Biochemist: The target is a DUF6968 domain-containing protein from Nocardia: MTSIDLNDYGEFGDPIATRELISGETGGPVVVDIGAPRPHPAGWVCPYRITGIGSEPITRGVPGVDSMQALQDAVLIVGDVLASTGHPVTFHGGEPGLRRLSDR

The starting nanobody is: QVQLVESGGGLVQAGGSLRLSCAASGITSFILATAWYRQDPGKQRALVARILYDDLTFYDDSVKGRFTISRDNAKNTVHLQMNSLKPEDTAVYYCNARLSGPGGGYWGQGTQVTVSS

Predicted structure:
Amino acid sequence: MTSIDLNDYGEFGDPIATRELISGETGGPVVVDIGAPRPHPAGWVCPYRITGIGSEPITRGVPGVDSMQALQDAVLIVGDVLASTGHPVTFHGGEPGLRRLSDR
Amino acid sequence: QVQLVESGGGLVQAGGSLRLSCAASGITSFILATAWYRQDPGKQRALVARILYDDLTFYDDSVKGRFTISRDNAKNTVHLQMNSLKPEDTAVYYCNARLSGPGGGYWGQGTQVTVSS
Repeated sequence: MTSIDLNDYGEFGDPIATRELISGETGGPVVVDIGAPRPHPAGWVCPYRITGIGSEPITRGVPGVDSMQALQDAVLIVGDVLASTGHPVTFHGGEPGLRRLSDR
Repeated sequence: QVQLVESGGGLVQAGGSLRLSCAASGITSFILATAWYRQDPGKQRALVARILYDDLTFYDDSVKGRFTISRDNAKNTVHLQMNSLKPEDTAVYYCNARLSGPGGGYWGQGTQVTVSS
């Protein structure tokens, strides 16, 4: 009733989707992984993981009312996280190509 | 029904502070993000600050170091602490909440912030 631990989703597992980006700061890889959505007390949770920004991976679970919603929202959240870190990234020399929560 | 109610706006002299609050009610799903936007006359709303469901925060460069967004989950309230205010900060400030699920986003009615020189 107080809070649900969205990061309590078990192991990340094999990613179901990956985007490899290039850091504009280091020239090294920034990797976005989307994990499989799975059942959770919150309904469903879709984990994402971003490696290559800072010293530790960013790994979080994104909630949804069903597996499709959790997946869709996880991809949008990653877009916002990347844009908001202030860490420049490119995909094949251009924009990262990820929509964000505020996009239509 | 989801409602967002802003408060805390007003008139303040340059160098002063204001604390905006956005109280949410009628919430039936997870709030993925809450943000403060500003609108200048004749312009589109521009992002000022955002806080994600996991407390990651984001700020427009013009307010970094001066504004702080925070969330009080017990009260379903998000705050914007606005310090070292400048006349350029004068605008209508809107709270926006993005919820999980179809439909997605909700806006408050806005609160005026006026900073006199």

Structural biologist: Every structure and change in binding described here is a prediction, not a measurement.

Biochemist: Numbering sequentially along each chain, the first mutant is L52W+F58M, in the nanobody's CDR2. L52 grazes the target's V81, and F58 rests on that helix at V81 and S84. What happens?

Structural biologist: Predicted affinity falls sharply, so the starting nanobody remains the current lead. No reliable complex emerges, leaving no contacts to explain why.

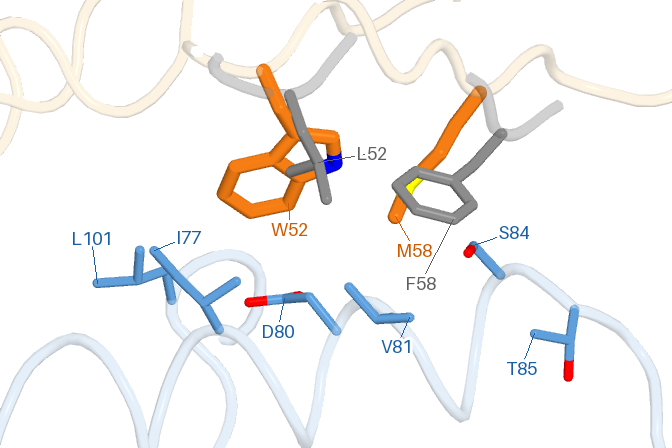
L52W+F58M near target D80, V81 and S84, with old side chains gray, new ones orange and target residues blue. Each close-up shows one of several predicted models, with close polar atoms joined by dashes; the discussion ignores those that don't recur across predictions.

Biochemist: And Y53S+F58Y? Alongside F58's helix contacts, Y53 touches target L6, V62 and I77 and hydrogen-bonds to the G61 backbone.

Structural biologist: This is expected to hurt badly, and the binding geometry becomes uncertain. Serine probably cannot fill the tyrosine's space, although either swap could contribute.

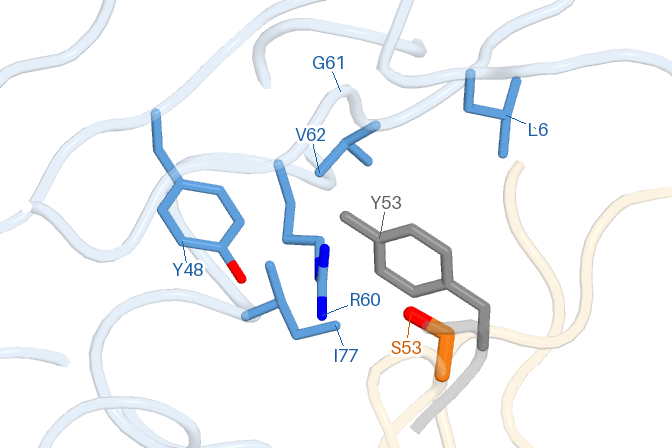
Y53S beside target L6, G61, V62 and I77.

Biochemist: What about D54W+F58M? That replaces F58 again, plus D54, which forms a salt bridge with target R60.

Structural biologist: It is predicted to bind more tightly and becomes the current lead. W54 lies against target R60, I77 and V81, while M58 meets D80. A broad ring spanning strand and helix may outweigh the salt bridge, but neither swap is tested alone.

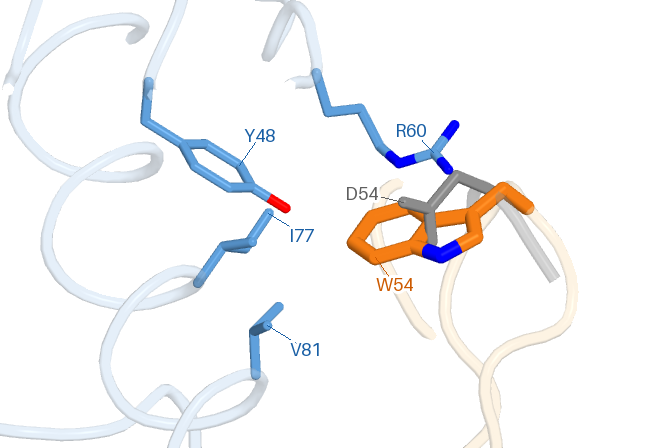
D54W with target R60, I77 and V81.

Biochemist: How does F30S+L99Q fare? F30, in CDR1, contacts target L6 and P63; L99, in CDR3, skims target D73.

Structural biologist: The predicted effect is strongly negative. S30 keeps only P63, Q99 has no stable partner, and the nanobody's S100 loses its backbone hydrogen bond to target V65. Reduced hydrophobic packing is one plausible cause.

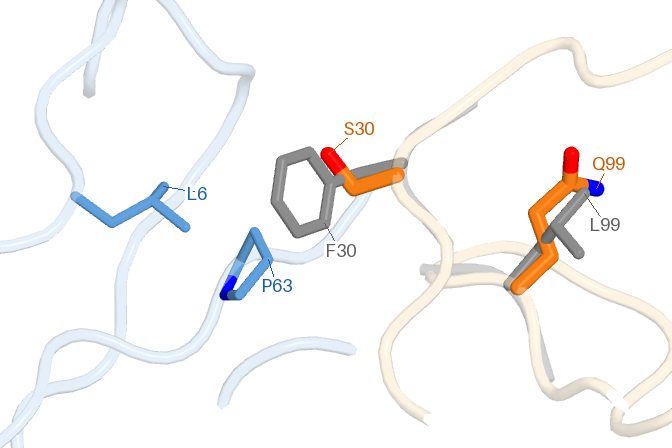
F30S+L99Q with target L6 and P63.

Biochemist: And L52Y alone? The leucine now just brushes target D80 and L101.

Structural biologist: Predicted affinity rises, and the swap is kept. Y52 presses against target D80 and hydrogen-bonds to it, apparently more than compensating as the nanobody's R50 loses its salt bridge to that carboxylate.

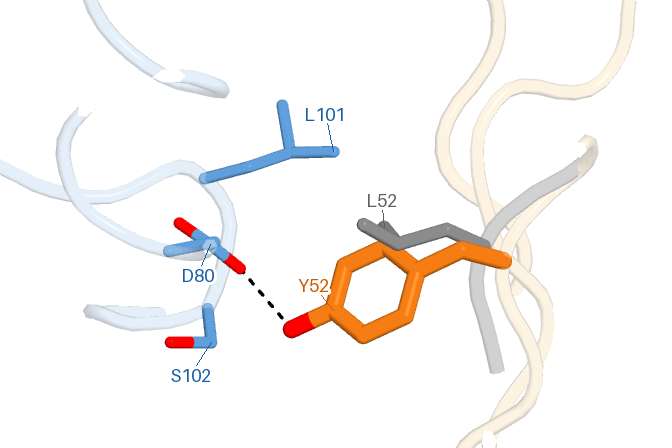
L52Y beside target D80, L101 and S102.

Biochemist: L56, in CDR2, sits against target S84. What does L56I do?

Structural biologist: It is expected to reduce affinity. I56 scarcely reaches S84, and the backbone bond between nanobody S100 and target V65 disappears. Branching nearer the backbone may fit this helix surface less well.

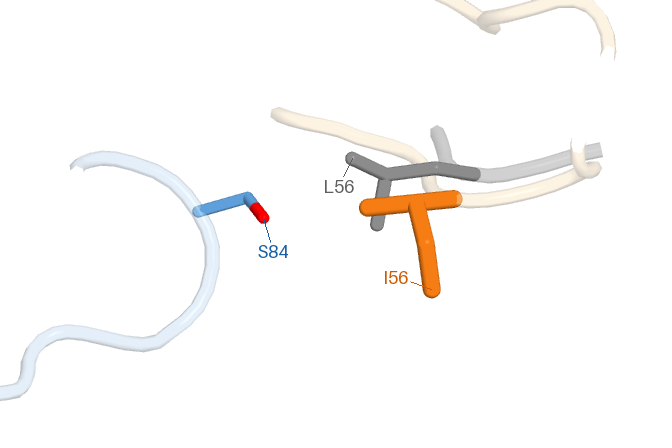
L56I next to target S84.

Biochemist: What about F30L+Y53D? F30 now covers target I4, L6, A42 and P63; Y53 contacts target L6, R60 and P63 and bonds to G61.

Structural biologist: That mutant is predicted to bind far more weakly. L30 only grazes L6 and P63, and D53 makes no lasting contact. This largely nonpolar patch seems poorly served by a smaller side chain and a carboxylate.

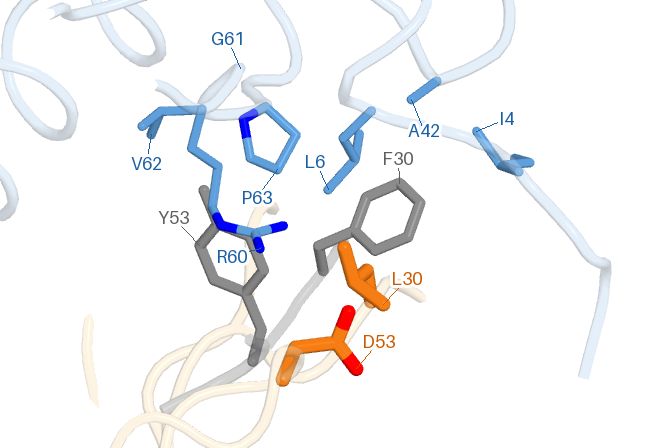
F30L+Y53D among target I4, L6, A42, G61 and P63.

Biochemist: And Y52F+L99H? Y52 hydrogen-bonds to target D80, while L99 lightly touches target D73.

Structural biologist: Predicted affinity falls. F52 lies against target D80 and L101 without the hydrogen bond, and H99 stays peripheral. The missing hydroxyl is the likelier cause, though the pairing leaves that open.

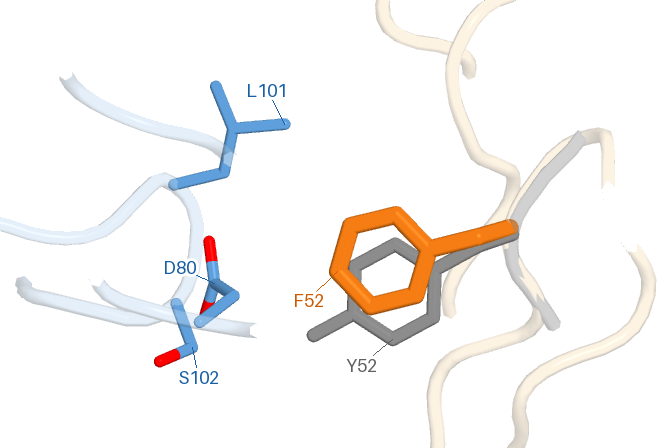
Y52F with target D80, L101 and S102.

Biochemist: How about F30W+Y53L? Both original rings touch target L6 and P63, and Y53 bonds to the G61 backbone.

Structural biologist: The pair is expected to reduce affinity greatly. W30 retains the phenylalanine's partners, but L53 loses target R60 and the G61 bond, which nanobody W54 picks up. Hydrophobicity alone may be insufficient at 53, or the bulkier W30 may fit poorly.

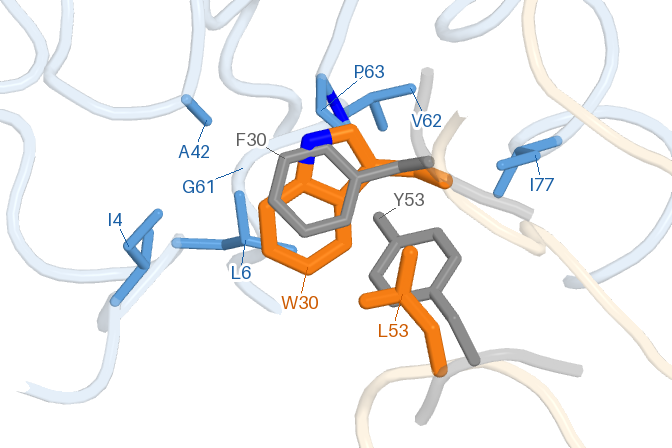
F30W+Y53L near target L6, A42, G61 and P63.

Biochemist: What happens with S29F+M58E? S29, in CDR1, skims target V65, and M58 no longer has a steady partner.

Structural biologist: The predicted effect is positive, making this the current lead. F29 rests on V65, E58 just reaches target R100, and nanobody R98 gains hydrogen bonds to the target backbone at S102 and R104. Added nonpolar contact and charge complementarity could both contribute.

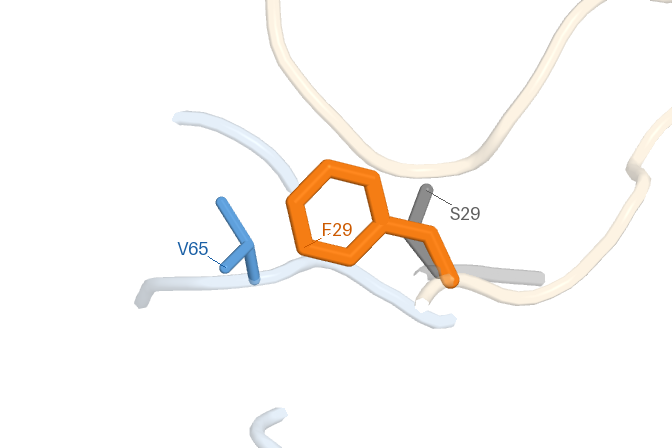
S29F beside target V65.

Biochemist: And Y52K, replacing the ring that touches and hydrogen-bonds to target D80?

Structural biologist: Predicted affinity drops steeply. K52 forms a salt bridge with D80, but the nanobody shifts, and its Y53 loses packing against target R60 and P63. Matching the charge apparently cannot replace a rigid ring that supports the surrounding fit.

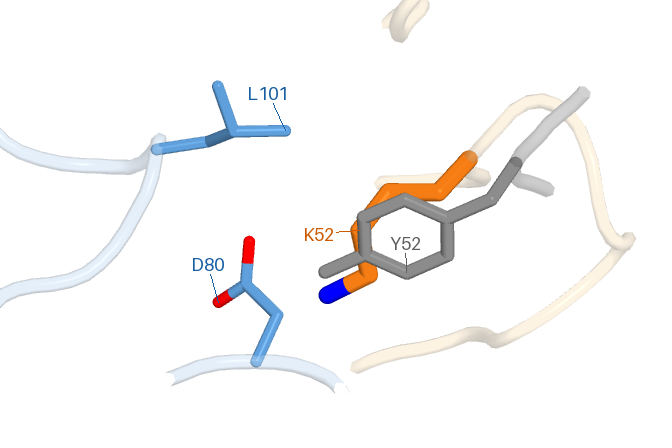
Y52K with target D80 and L101.

Biochemist: What of L56P+L99I? L56 contacts target S84, and L99's backbone now hydrogen-bonds to target R104.

Structural biologist: Together they are expected to hurt. I99 preserves the backbone bond, whereas P56 hardly meets S84. As with isoleucine at 56, losing leucine's reach may matter.

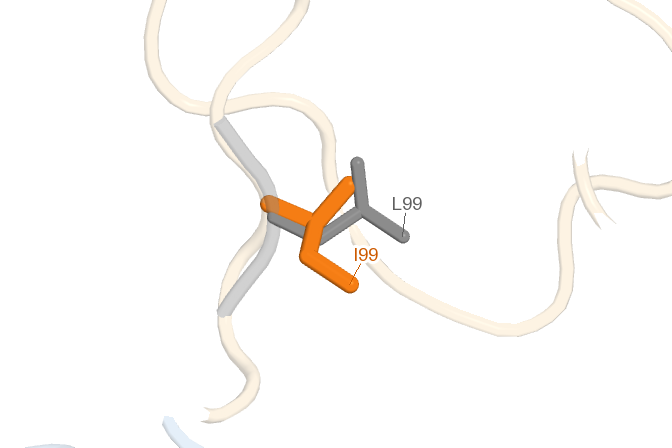
L99I, with no target residue close enough to draw.

Biochemist: And S100W+G101S, in CDR3? S100 touches target P63 and pairs backbones with V65; G101's backbone bonds to target R104.

Structural biologist: Binding is predicted to be much weaker, with no dependable placement of the nanobody. Tryptophan may be too large where the backbones approach so closely, but there are no contacts to confirm that.

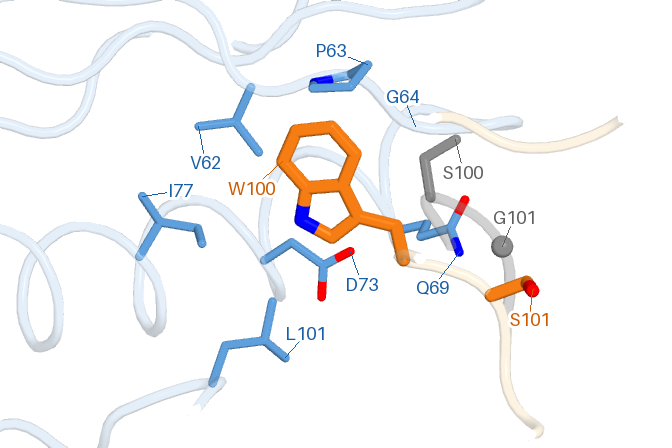
S100W+G101S near target P63, G64, Q69 and D73.

Biochemist: W54 spans target R60, I77 and V81. How does W54Y compare?

Structural biologist: The predicted effect is negative. Y54 keeps those partners, although its neighbor Y53 loses target R60. The smaller ring probably covers this surface less fully.

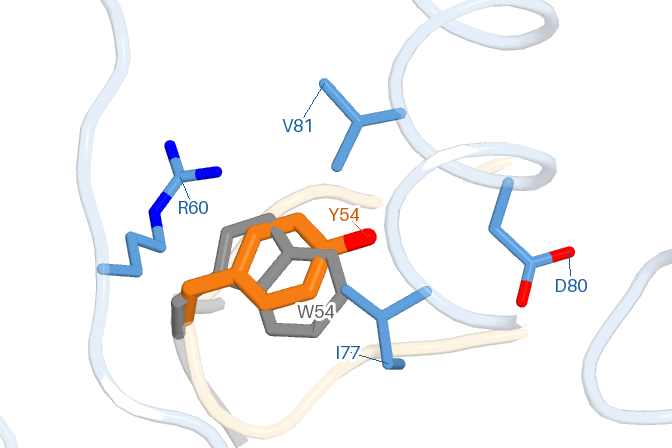
W54Y against target R60, I77 and V81.

Biochemist: What about L99D+G101S? Both original residues bond to target R104 through their backbones.

Structural biologist: Predicted affinity is essentially unchanged, so the current lead stays. Both bonds survive, presumably because they need no particular side chain. S101 adds contact with target V65, while nanobody F30 loses target I4 and A42.

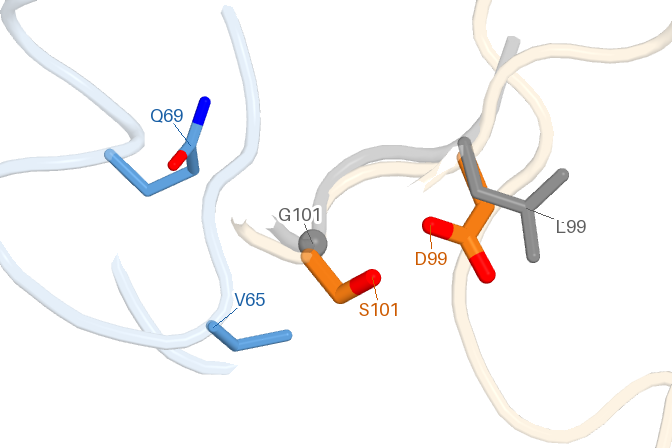
L99D+G101S with target V65 and Q69.

Biochemist: And W54Q+L99H? W54 covers target R60, I77 and V81, and L99 has that backbone bond to R104.

Structural biologist: This mutant is predicted to bind much more weakly. H99 keeps the bond, but Q54 retains only R60. Its lost contact with the helix's hydrophobic residues is the likely explanation, though H99 could contribute.

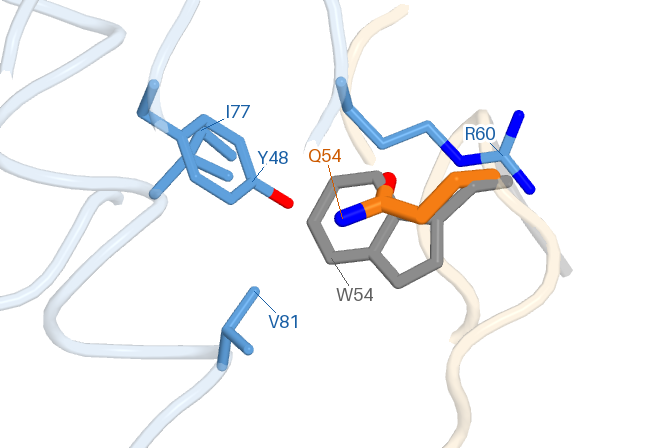
W54Q beside target R60, I77 and V81.

Biochemist: How does E58W+S100M fare? E58 brushes target R100; S100 contacts target P63 and bonds to the V65 backbone.

Structural biologist: It is expected to hurt substantially. W58 finds no stable partner. M100 touches target P63, G64 and V65, but its backbone bonds to Q69 instead, and nanobody R98 ends up near the like-charged target R104. Extra bulk may displace CDR3, though removing E58's charge could also matter.

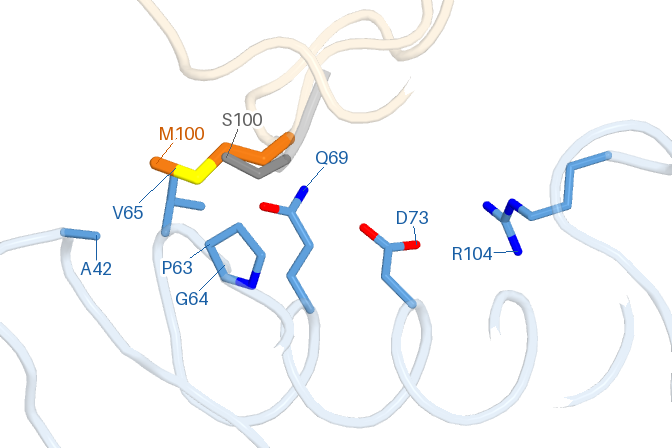
S100M among target P63, G64, V65 and Q69.

Biochemist: Which design comes out best overall?

Structural biologist: The one carrying S29F+L52Y+D54W+F58E, with position 58 changed by way of methionine. It is predicted to bind far more tightly than the starting nanobody, through a confidently modelled interface. Its sequence is: QVQLVESGGGLVQAGGSLRLSCAASGITFFILATAWYRQDPGKQRALVARIYYWDLTEYDDSVKGRFTISRDNAKNTVHLQMNSLKPEDTAVYYCNARLSGPGGGYWGQGTQVTVSS

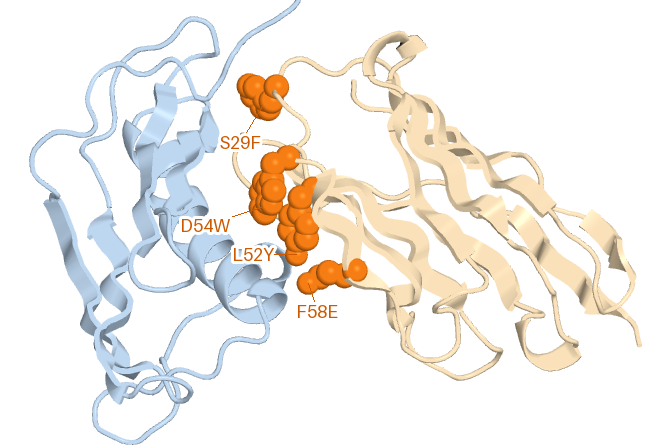
The whole final complex, with the target pale blue, the nanobody pale orange and the S29F+L52Y+D54W+F58E side chains as orange spheres.

Biochemist: So what does this target want from a binder?

Structural biologist: The predictions favor aromatic rings over its nonpolar patches. In CDR1, F29 covers target V65, and F30 covers target I4, L6, A42 and P63. In CDR2, W54 stretches from target R60 to I77 and V81, while two tyrosines combine packing with hydrogen bonds: Y52 to target D80 and Y53 to the target's G61 backbone. Leucine suits position 56, and glutamate is acceptable at 58, although its own contribution is unresolved.

CDR3 works largely through hydrogen bonds involving backbone, with R98 reaching the target's tail and a small serine at 100 lying close to target V65. The predictions argue against shrinking the rings at 30, 53 and 54, trading Y52 for a flexible positive charge, or adding bulk at 100, though the evidence at 30, 53 and 100 comes only from paired swaps.